The target is an actinomycete protein annotated as containing an (S)-ureidoglycine aminohydrolase cupin domain, and the sequence may cover just one domain. The binder is a 126-residue nanobody.

Target sequence: MTDHLLAPNAVLQGADVALADNPLAPEDVVAGSPRSGIVSLAAVGDTEVGVWELGVGVVQDTEVDEAFVVLSGEATVDFADGTPSLELRAGSIGRLAAGARTTWTVRETLRKVYVA

Starting nanobody: QVQLQESGGGLVMTGGSLRLSCAVSGRTFNTLAVAWFRQAPGKEREFVSGMRIIVGKTYSADSVKDRFTISRDKTKNTVYLQMNSLKPEDTAVYYCAAGQSYKNAGGFPESDFYYWGQGTQVTVSS

Folding the sequences together gives this model.
């Protein structure tokens, strides 16, 4: 049985979770030299709970259906289809639709908990 | 780093079965999506079947979903592709690949997979 990092009836501090490298495609990096990290913590039903991080820079992405809570950092998320931008900071709770084409402008390394 | 090693390929008659195995090394197995892709001579590589490991949910291309089943060993970091009712059209090099589980909720685009095995040949003869 493979252990989940977050066991049932347990707690982790999201700021302290060690992340694995999350490679970024060079064509998706618009500006800067951001690094990204990720780790999956647990499955809850059919969803995954994990921690994701993106460093300072500008990155394009195609999103999946998810909800998230920002633990730290600061970023703007712009949408190619003209949907109003999101301004993210610690405590922000957000939702992204599958297939959304986004540009993340990260001004302070952003760390979030995601459910997808 | 994540390393992948395929095994189980070979020659089989039309209508036969094979099981491919993909041994995945590394502590990050639960964070991965693991998928099988295949490439026939002269064709582009295409998605066959994939799994988001931590959730255990599986996905297969329409062309194979009634014949191929992806699964995993709960006691070791190994993913399997059970291929039944094989046809000559299934002849290809089969690759095991890994990317992040998070990014694969809606589909398994090849560009989301960073780690690849060497491939194992499957040949289906008449």
């Amino acid at each position: 049985m493979t252990d989940h990092l977050l066991a049932p009836n347990a707690v982790l501090q999201g700021a302290d979770v060690a992340l694995a490298d999350n490679p970024l495609a060079p064509e998706d990096v618009v500006a800067g030299s951001p690094r990204s990290g990720i780790v999956s913590l647990a499955a809850v039903g059919d969803t995954e709970v994990g921690v994701w991080e993106l460093g300072v820079g500008v990155v394009q992405d195609t999103e999946v259906d998810e909800a998230f809570v920002v633990l730290s950092g600061e970023a703007t998320v712009d949408f190619a289809d003209g949907t109003p931008s999101l301004e993210l900071r610690a405590g922000s709770i957000g939702r992204l639709a599958a297939g959304a084409r986004t540009t993340w402008t990260v001004r302070e390394t952003l760390r979030k908990v995601y459910v997808a | 780093q994540v390393q992948l090693q395929e095994s189980g390929g070979g020659l089989v008659m039309t209508g036969g079965s094979l099981r491919l195995s993909c041994a995945v090394s590394g502590r990050t197995f639960n964070t991965l999506a693991v998928a099988w892709f295949r490439q026939a001579p002269g064709k582009e590589r295409e998605f066959v079947s994939g799994m988001r490991i931590i959730v255990g949910k599986t996905y297969s291309a329409d062309s194979v979903k009634d014949r191929f089943t992806i699964s995993r060993d709960k006691t070791k970091n190994t993913v399997y592709l059970q291929m039944n009712s094989l046809k000559p059209e299934d002849t290809a090099v089969y690759y095991c690949a890994a990317g992040q589980s998070y990014k694969n909720a809606g589909g398994f685009p090849e560009s989301d997979f960073y780690y690849w095995g060497q491939g194992t040949q499957v040949t289906v003869s008449s």

The site spans several strands, neighboring loops and the target's N-terminus, mixing nonpolar side chains with acidic ones. Residues are numbered sequentially along each chain, not by an antibody scheme. All structures here are computer models, and the binding outcomes are predictions drawn from them, not measurements. Each variant is built on and compared with the reference, the best design so far, which changes only when a variant beats it.

## Variant 1: T31S

Binder Thr31, in CDR1, packs against target Val39 and Ser40 and hydrogen-bonds to the Ser40 backbone. Is T31S likely to reinforce the interaction?

Result: No, it is likely undermined. Serine keeps the hydrogen bond but not the packing, and binder Tyr114 loses its bond to the target Pro23 backbone. The missing methyl group may matter in this design.

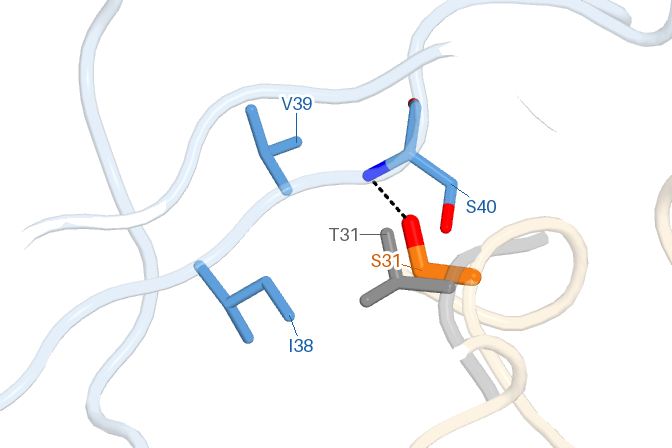
T31S beside target Ile38, Val39 and Ser40, with the old side chain gray, the new one orange and target residues blue. These views use one predicted model apiece and draw its polar contacts as dashes; the text counts only contacts that most of the models share.

## Variant 2: T31Q+Y102D

Besides Thr31, this replaces CDR3's Tyr102, which lies against target Ile38, Trp52, Val64, Glu66, Tyr114 and Ala116 and hydrogen-bonds to Glu66 and Lys112. True or false: with T31Q+Y102D, the binder is predicted to bind less well than the reference.

Result: True, far less well. The complex cannot be modeled with confidence. Aspartate removes a large ring and could repel target Glu66, though glutamine may share the blame.

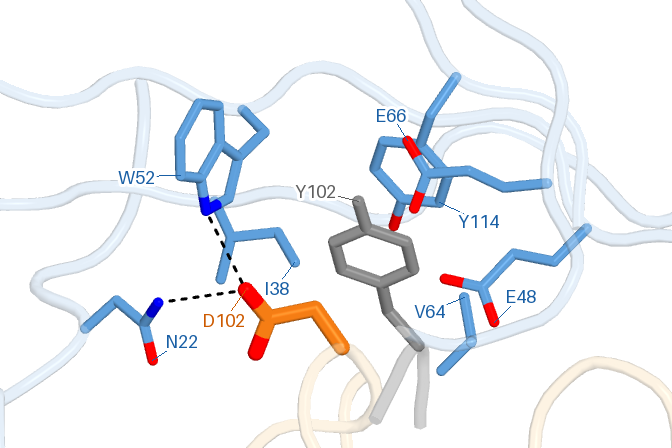
Y102D with target Ile38, Trp52, Val64, Glu66 and Tyr114.

## Variant 3: N30S+Y102W

Binder Asn30, in CDR1, hydrogen-bonds to the target Asp3 backbone, while Tyr102 makes the broad contacts just described. What is the expected effect of N30S+Y102W?

Result: It is expected to diminish binding. Ser30 touches and bonds to target Asp3, but Trp102 retains only Val64. The bulkier ring, lacking tyrosine's hydroxyl, probably fits poorly, although the two replacements are not separated.

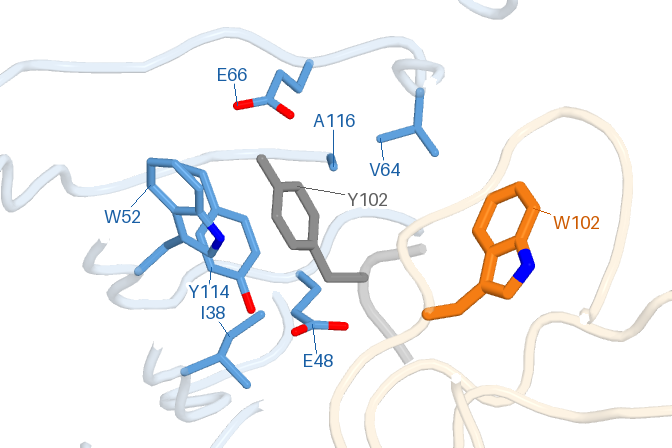
Y102W with target Ile38, Trp52, Val64, Glu66 and Tyr114.

## Variant 4: T28A+V55L

Binder Thr28, in CDR1, only grazes target Ala20, and Val55, in CDR2, rests on Asp46 and Glu48. Is T28A+V55L predicted to bind more tightly than the reference?

Result: Yes, more tightly, and both replacements carry forward. Ala28 remains peripheral, while Leu55 additionally reaches target Ala43 and Thr47. Leucine's longer reach is a plausible but unisolated cause. The gain comes despite binder Tyr114 losing its hydrogen bond to target Pro23.

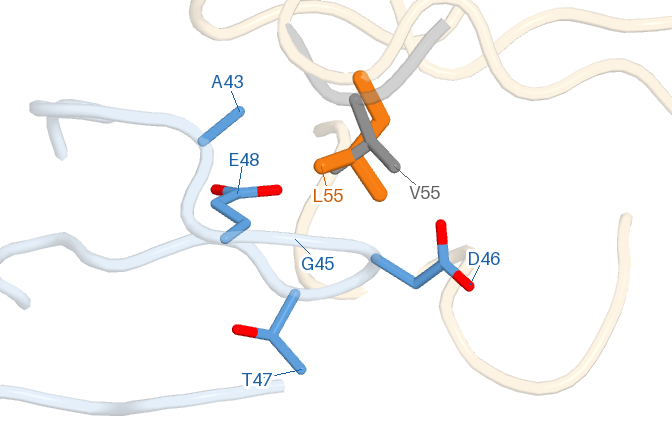
V55L with target Ala43, Asp46, Thr47 and Glu48.

## Variant 5: Q100F

Binder Gln100, in CDR3, leans on target Ile38. Does Q100F make the modeled binder less sticky toward the target?

Result: No, it is predicted to become stickier, and Phe100 joins the reference. The ring keeps target Ile38 and adds Asn22 and Pro23. Covering this partly nonpolar patch apparently outweighs the loss of binder Lys103's bond to the target Thr62 backbone.

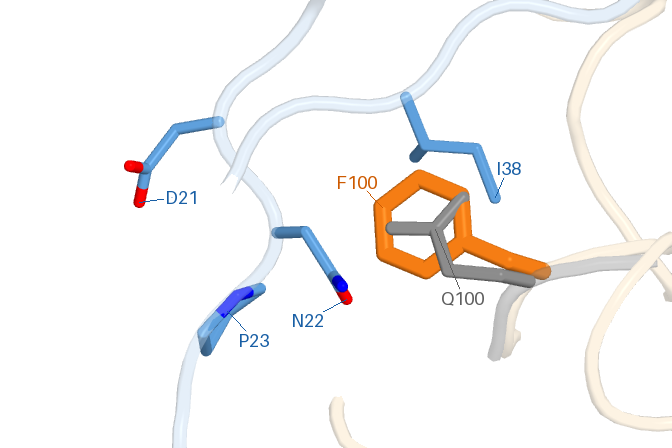
Q100F with target Asp21, Asn22, Pro23 and Ile38.

## Variant 6: F100E

Binder Phe100 now covers target Asn22, Pro23 and Ile38. Does F100E lose or gain predicted affinity?

Result: It loses a great deal, and no reliable binding arrangement emerges. Glutamate probably suffers from placing a charge against nonpolar surface, near the target's acidic Asp21.

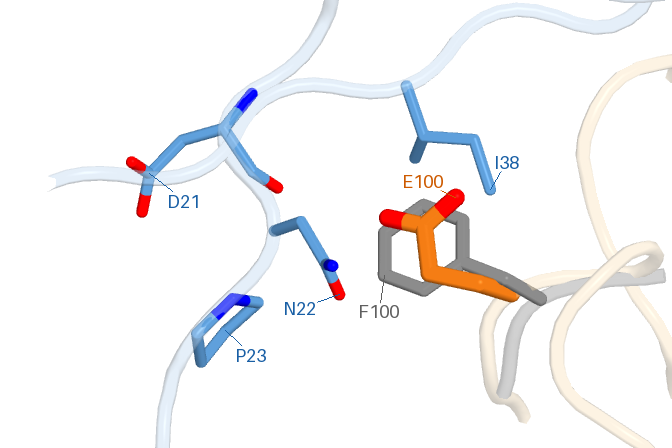
F100E, laid onto the earlier design's pose, with target Asp21, Asn22, Pro23 and Ile38.

## Variant 7: T31Y+R52K

Binder Thr31 sits against target residues 38 to 40. Arg52, in CDR2, forms a salt bridge with target Glu48 and hydrogen-bonds to the Ala116 backbone. Is T31Y+R52K likely to reinforce the interaction?

Result: No, it is likely badly undermined. Tyr31 touches target Ala20, Val39 and Ser40 but loses the backbone bond, and Lys52 finds no stable partner. Positive charge alone seems insufficient to replace arginine's branched tip, though either replacement could be responsible.

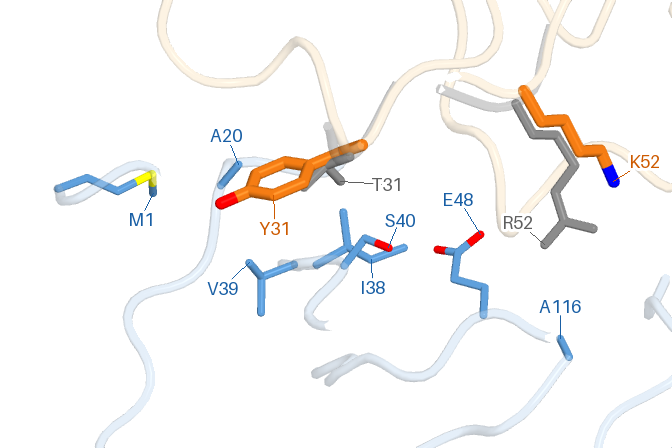
T31Y+R52K with target Ala20, Val39, Ser40, Glu48 and Ala116.

## Variant 8: S101H+Y102R

In CDR3, Ser101 hydrogen-bonds to target Glu48, and Tyr102 spans the surface from Ile38 to Glu66. True or false: with S101H+Y102R, predicted binding falls below that of the reference.

Result: True, it falls. His101 makes no lasting contact. Arg102 forms a salt bridge with target Glu66 but packs only against Val64 and Tyr114. The new charge pair apparently cannot offset the combined losses.

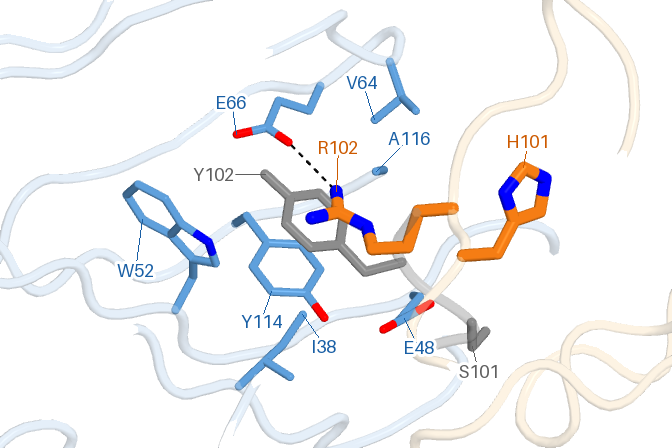
S101H+Y102R with target Ile38, Glu48, Val64, Glu66 and Tyr114.

## Variant 9: I54L+Y102W

Binder Ile54, in CDR2, contacts target His4, Ser40, Leu41, Ala42 and Glu48, and Tyr102 bonds to target Glu66 and Lys112. What is the expected effect of I54L+Y102W?

Result: It is expected to diminish binding greatly. Leu54 trades target Ser40 and Leu41 for Ala43. Trp102 keeps much of the packing but neither hydrogen bond, and binder Arg52 loses its bond to target Ala116. Both tryptophan variants suggest that tyrosine's hydroxyl matters, without isolating it.

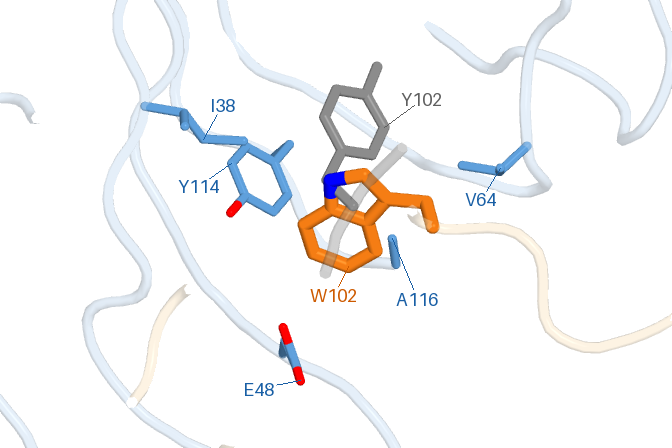
Y102W, with the old binder laid onto the new pose, beside target Ile38, Val64, Tyr114 and Ala116.

## Variant 10: N30Y+D112R

Binder Asn30 bonds to the target Asp3 backbone, while Asp112, in CDR3, has no steady partner. Is N30Y+D112R predicted to bind more tightly than the reference?

Result: Yes, more tightly, and both replacements are kept. Tyr30 packs against target Asp3 and Leu5 and bonds to Asp3 through its backbone. Nearby, binder Arg27 gains contact with target Met1, and Phe29 with Asp3. Arg112 forms a salt bridge with target Asp61 and bonds to the Thr62 backbone. Either the fuller N-terminal contact or the complementary charge could explain the gain.

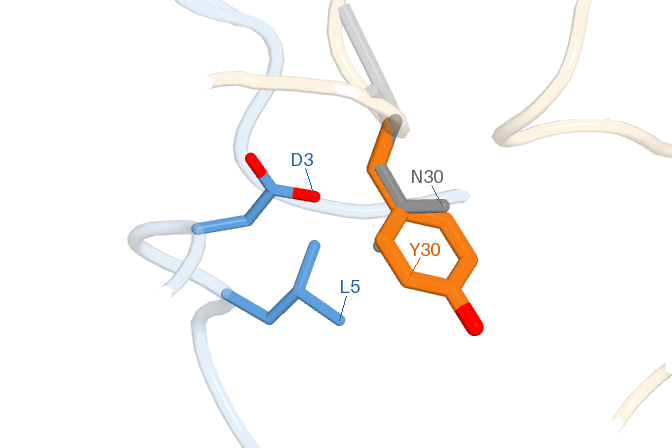
N30Y with target Asp3 and Leu5.

## Variant 11: F29L+R52M

The backbone of CDR1's Phe29 bonds to target Asp3, and Arg52 links target Glu48 and Ala116. Does F29L+R52M make the modeled binder less sticky?

Result: Yes, it is predicted to be far less sticky. Neither new residue holds a contact, and CDR1's hold on the target's N-terminus loosens, despite new salt bridges elsewhere. Methionine cannot reproduce arginine's polar bonds, a plausible cause, though F29L may contribute.

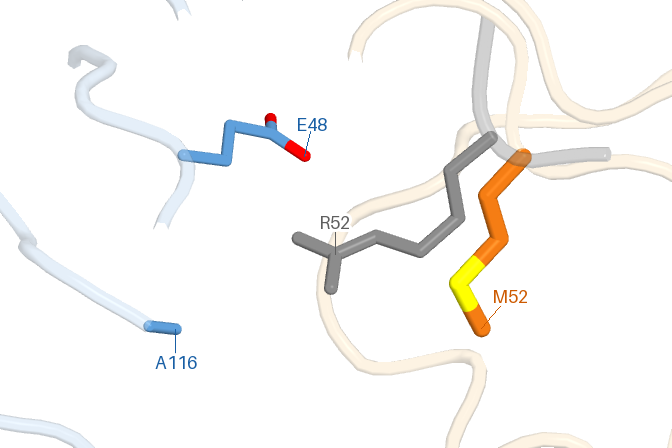
R52M with target Glu48 and Ala116.

## Variant 12: T31H+Y115F

Binder Thr31 packs along target residues 38 to 40, while Tyr115, in CDR3, just brushes Asp21 and Pro23. Does T31H+Y115F lose or gain predicted affinity?

Result: It loses affinity. His31 touches only target Ser40, without the hydrogen bond, and Phe115 has no stable contact. Binder residues 27, 29 and 30 also lose N-terminal interactions. Histidine may be too bulky here, but its effect is not isolated.

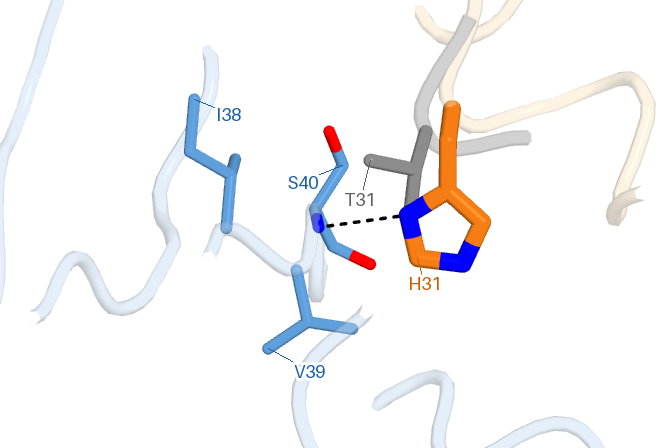
T31H with target Ile38, Val39 and Ser40.

## Variant 13: T31S

Binder Thr31 still packs against the same target strand and bonds to the Ser40 backbone. In the current reference, is T31S likely to reinforce the interaction?

Result: No, it is likely left about as is, and threonine stays. Serine again keeps the bond and sheds the packing, while binder Phe100 picks up target Asp21. The interface, broader than in variant 1, may now tolerate losing the methyl group.

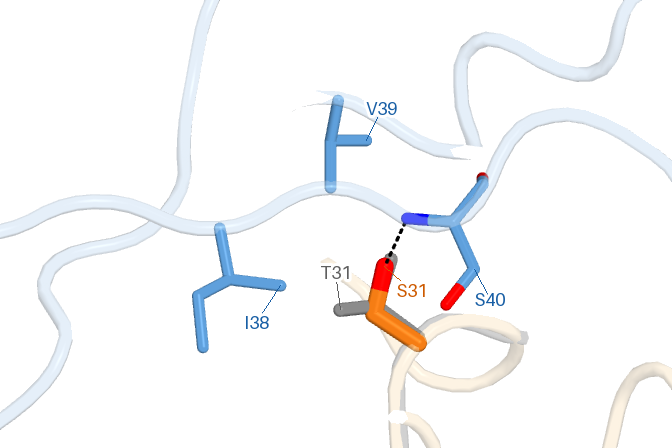
T31S with target Ile38, Val39 and Ser40.

## Variant 14: L55F

Binder Leu55 rests on target Ala43, Asp46, Thr47 and Glu48. True or false: with L55F, the binder is predicted to bind less well than the reference.

Result: True, less well. Phe55 touches the same residues, so its own contacts do not explain the drop. Binder Ile54 gains target His4 while CDR1 loses interactions with Met1 and Asp3, hinting that the larger ring shifts the fit.

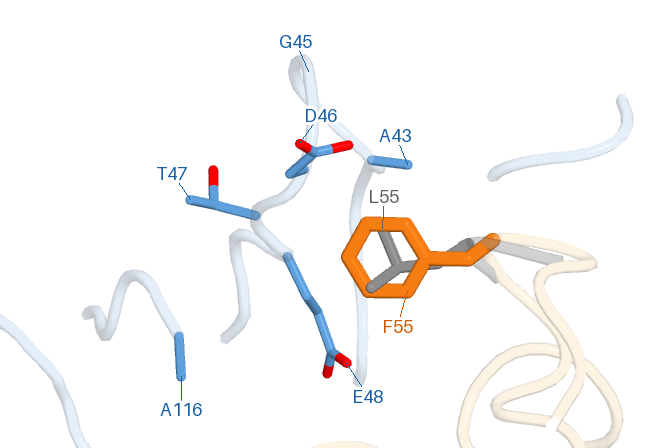
L55F with target Ala43, Asp46, Thr47 and Glu48.

## Variant 15: F100M

In this reference, binder Phe100 contacts target Ala20, Asn22 and Ile38. What is the expected effect of F100M?

Result: It is expected to have essentially no effect, and phenylalanine stays. Methionine keeps target Asn22 and Ile38 but gives up Ala20. Taken with the glutamine and glutamate results, this suggests that nonpolar bulk matters more than aromaticity.

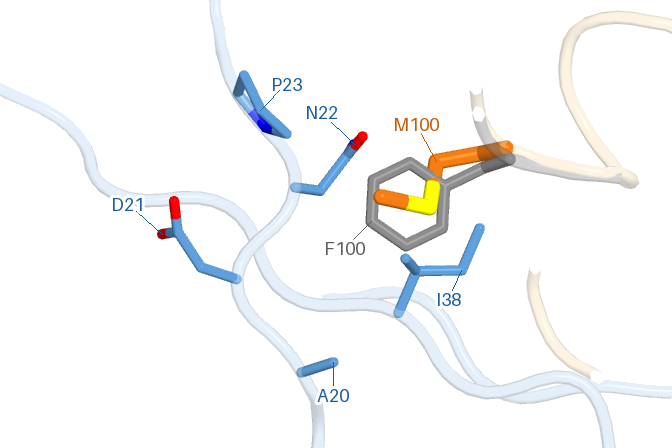
F100M with target Ala20, Asn22 and Ile38.

## Variant 16: A28R

Binder Ala28 hydrogen-bonds to target Asp3 through its backbone. Is A28R predicted to bind more tightly than the reference?

Result: No, about as tightly, so alanine stays. Arginine keeps that bond, adds one to the target Ala18 backbone and packs against Ala20 and Val39. Binder Arg27 and Thr31 lose packing against target Met1 and Ser40, respectively, perhaps canceling the gains.

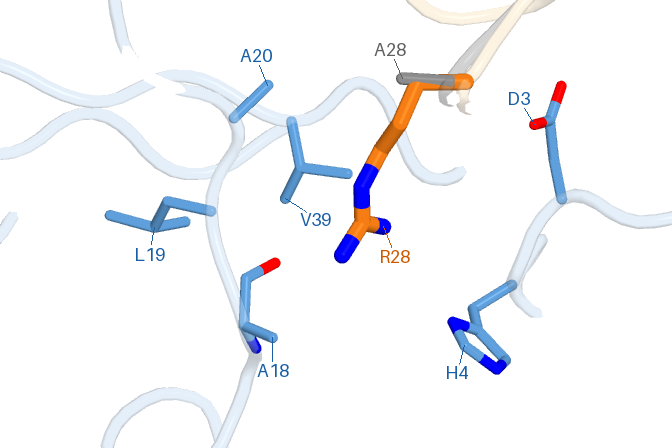
A28R with target Asp3, Ala18, Ala20 and Val39.

## The final design

The best design is variant 10, carrying T28A+N30Y+V55L+Q100F+D112R. It is predicted to bind far better than the starting nanobody, with a confidently modeled interface.

Final sequence: QVQLQESGGGLVMTGGSLRLSCAVSGRAFYTLAVAWFRQAPGKEREFVSGMRIILGKTYSADSVKDRFTISRDKTKNTVYLQMNSLKPEDTAVYYCAAGFSYKNAGGFPESRFYYWGQGTQVTVSS

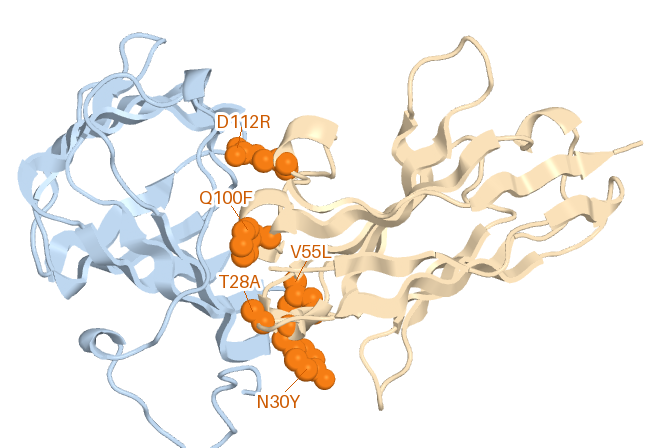
The whole final complex, with the target pale blue, the binder pale orange and side chains that differ from the start as orange spheres.

## What this target wants

The predictions favor keeping binder Tyr102, whose ring covers a largely nonpolar surface while its hydroxyl can bond to target Glu66 and Lys112. They also favor Arg52 and Ser101 facing target Glu48, and Lys103 and Arg112 facing Asp61. Every variant replacing Tyr102 or Arg52 fares worse, though each also carries a second replacement.

Nonpolar side chains of the right size suit the remaining core positions: phenylalanine or methionine at binder position 100, isoleucine at 54 and leucine at 55. In CDR1, the models favor Tyr30 against target Asp3 and Leu5, backbone bonds to Asp3, and a small hydroxyl-bearing residue at 31, with threonine safer than serine. Position 28 accepts alanine or arginine.

The predictions argue against glutamate at binder position 100 and phenylalanine at 55. Less directly, they warn against larger residues at 31 and against giving up the polar bonds at 52 and 102.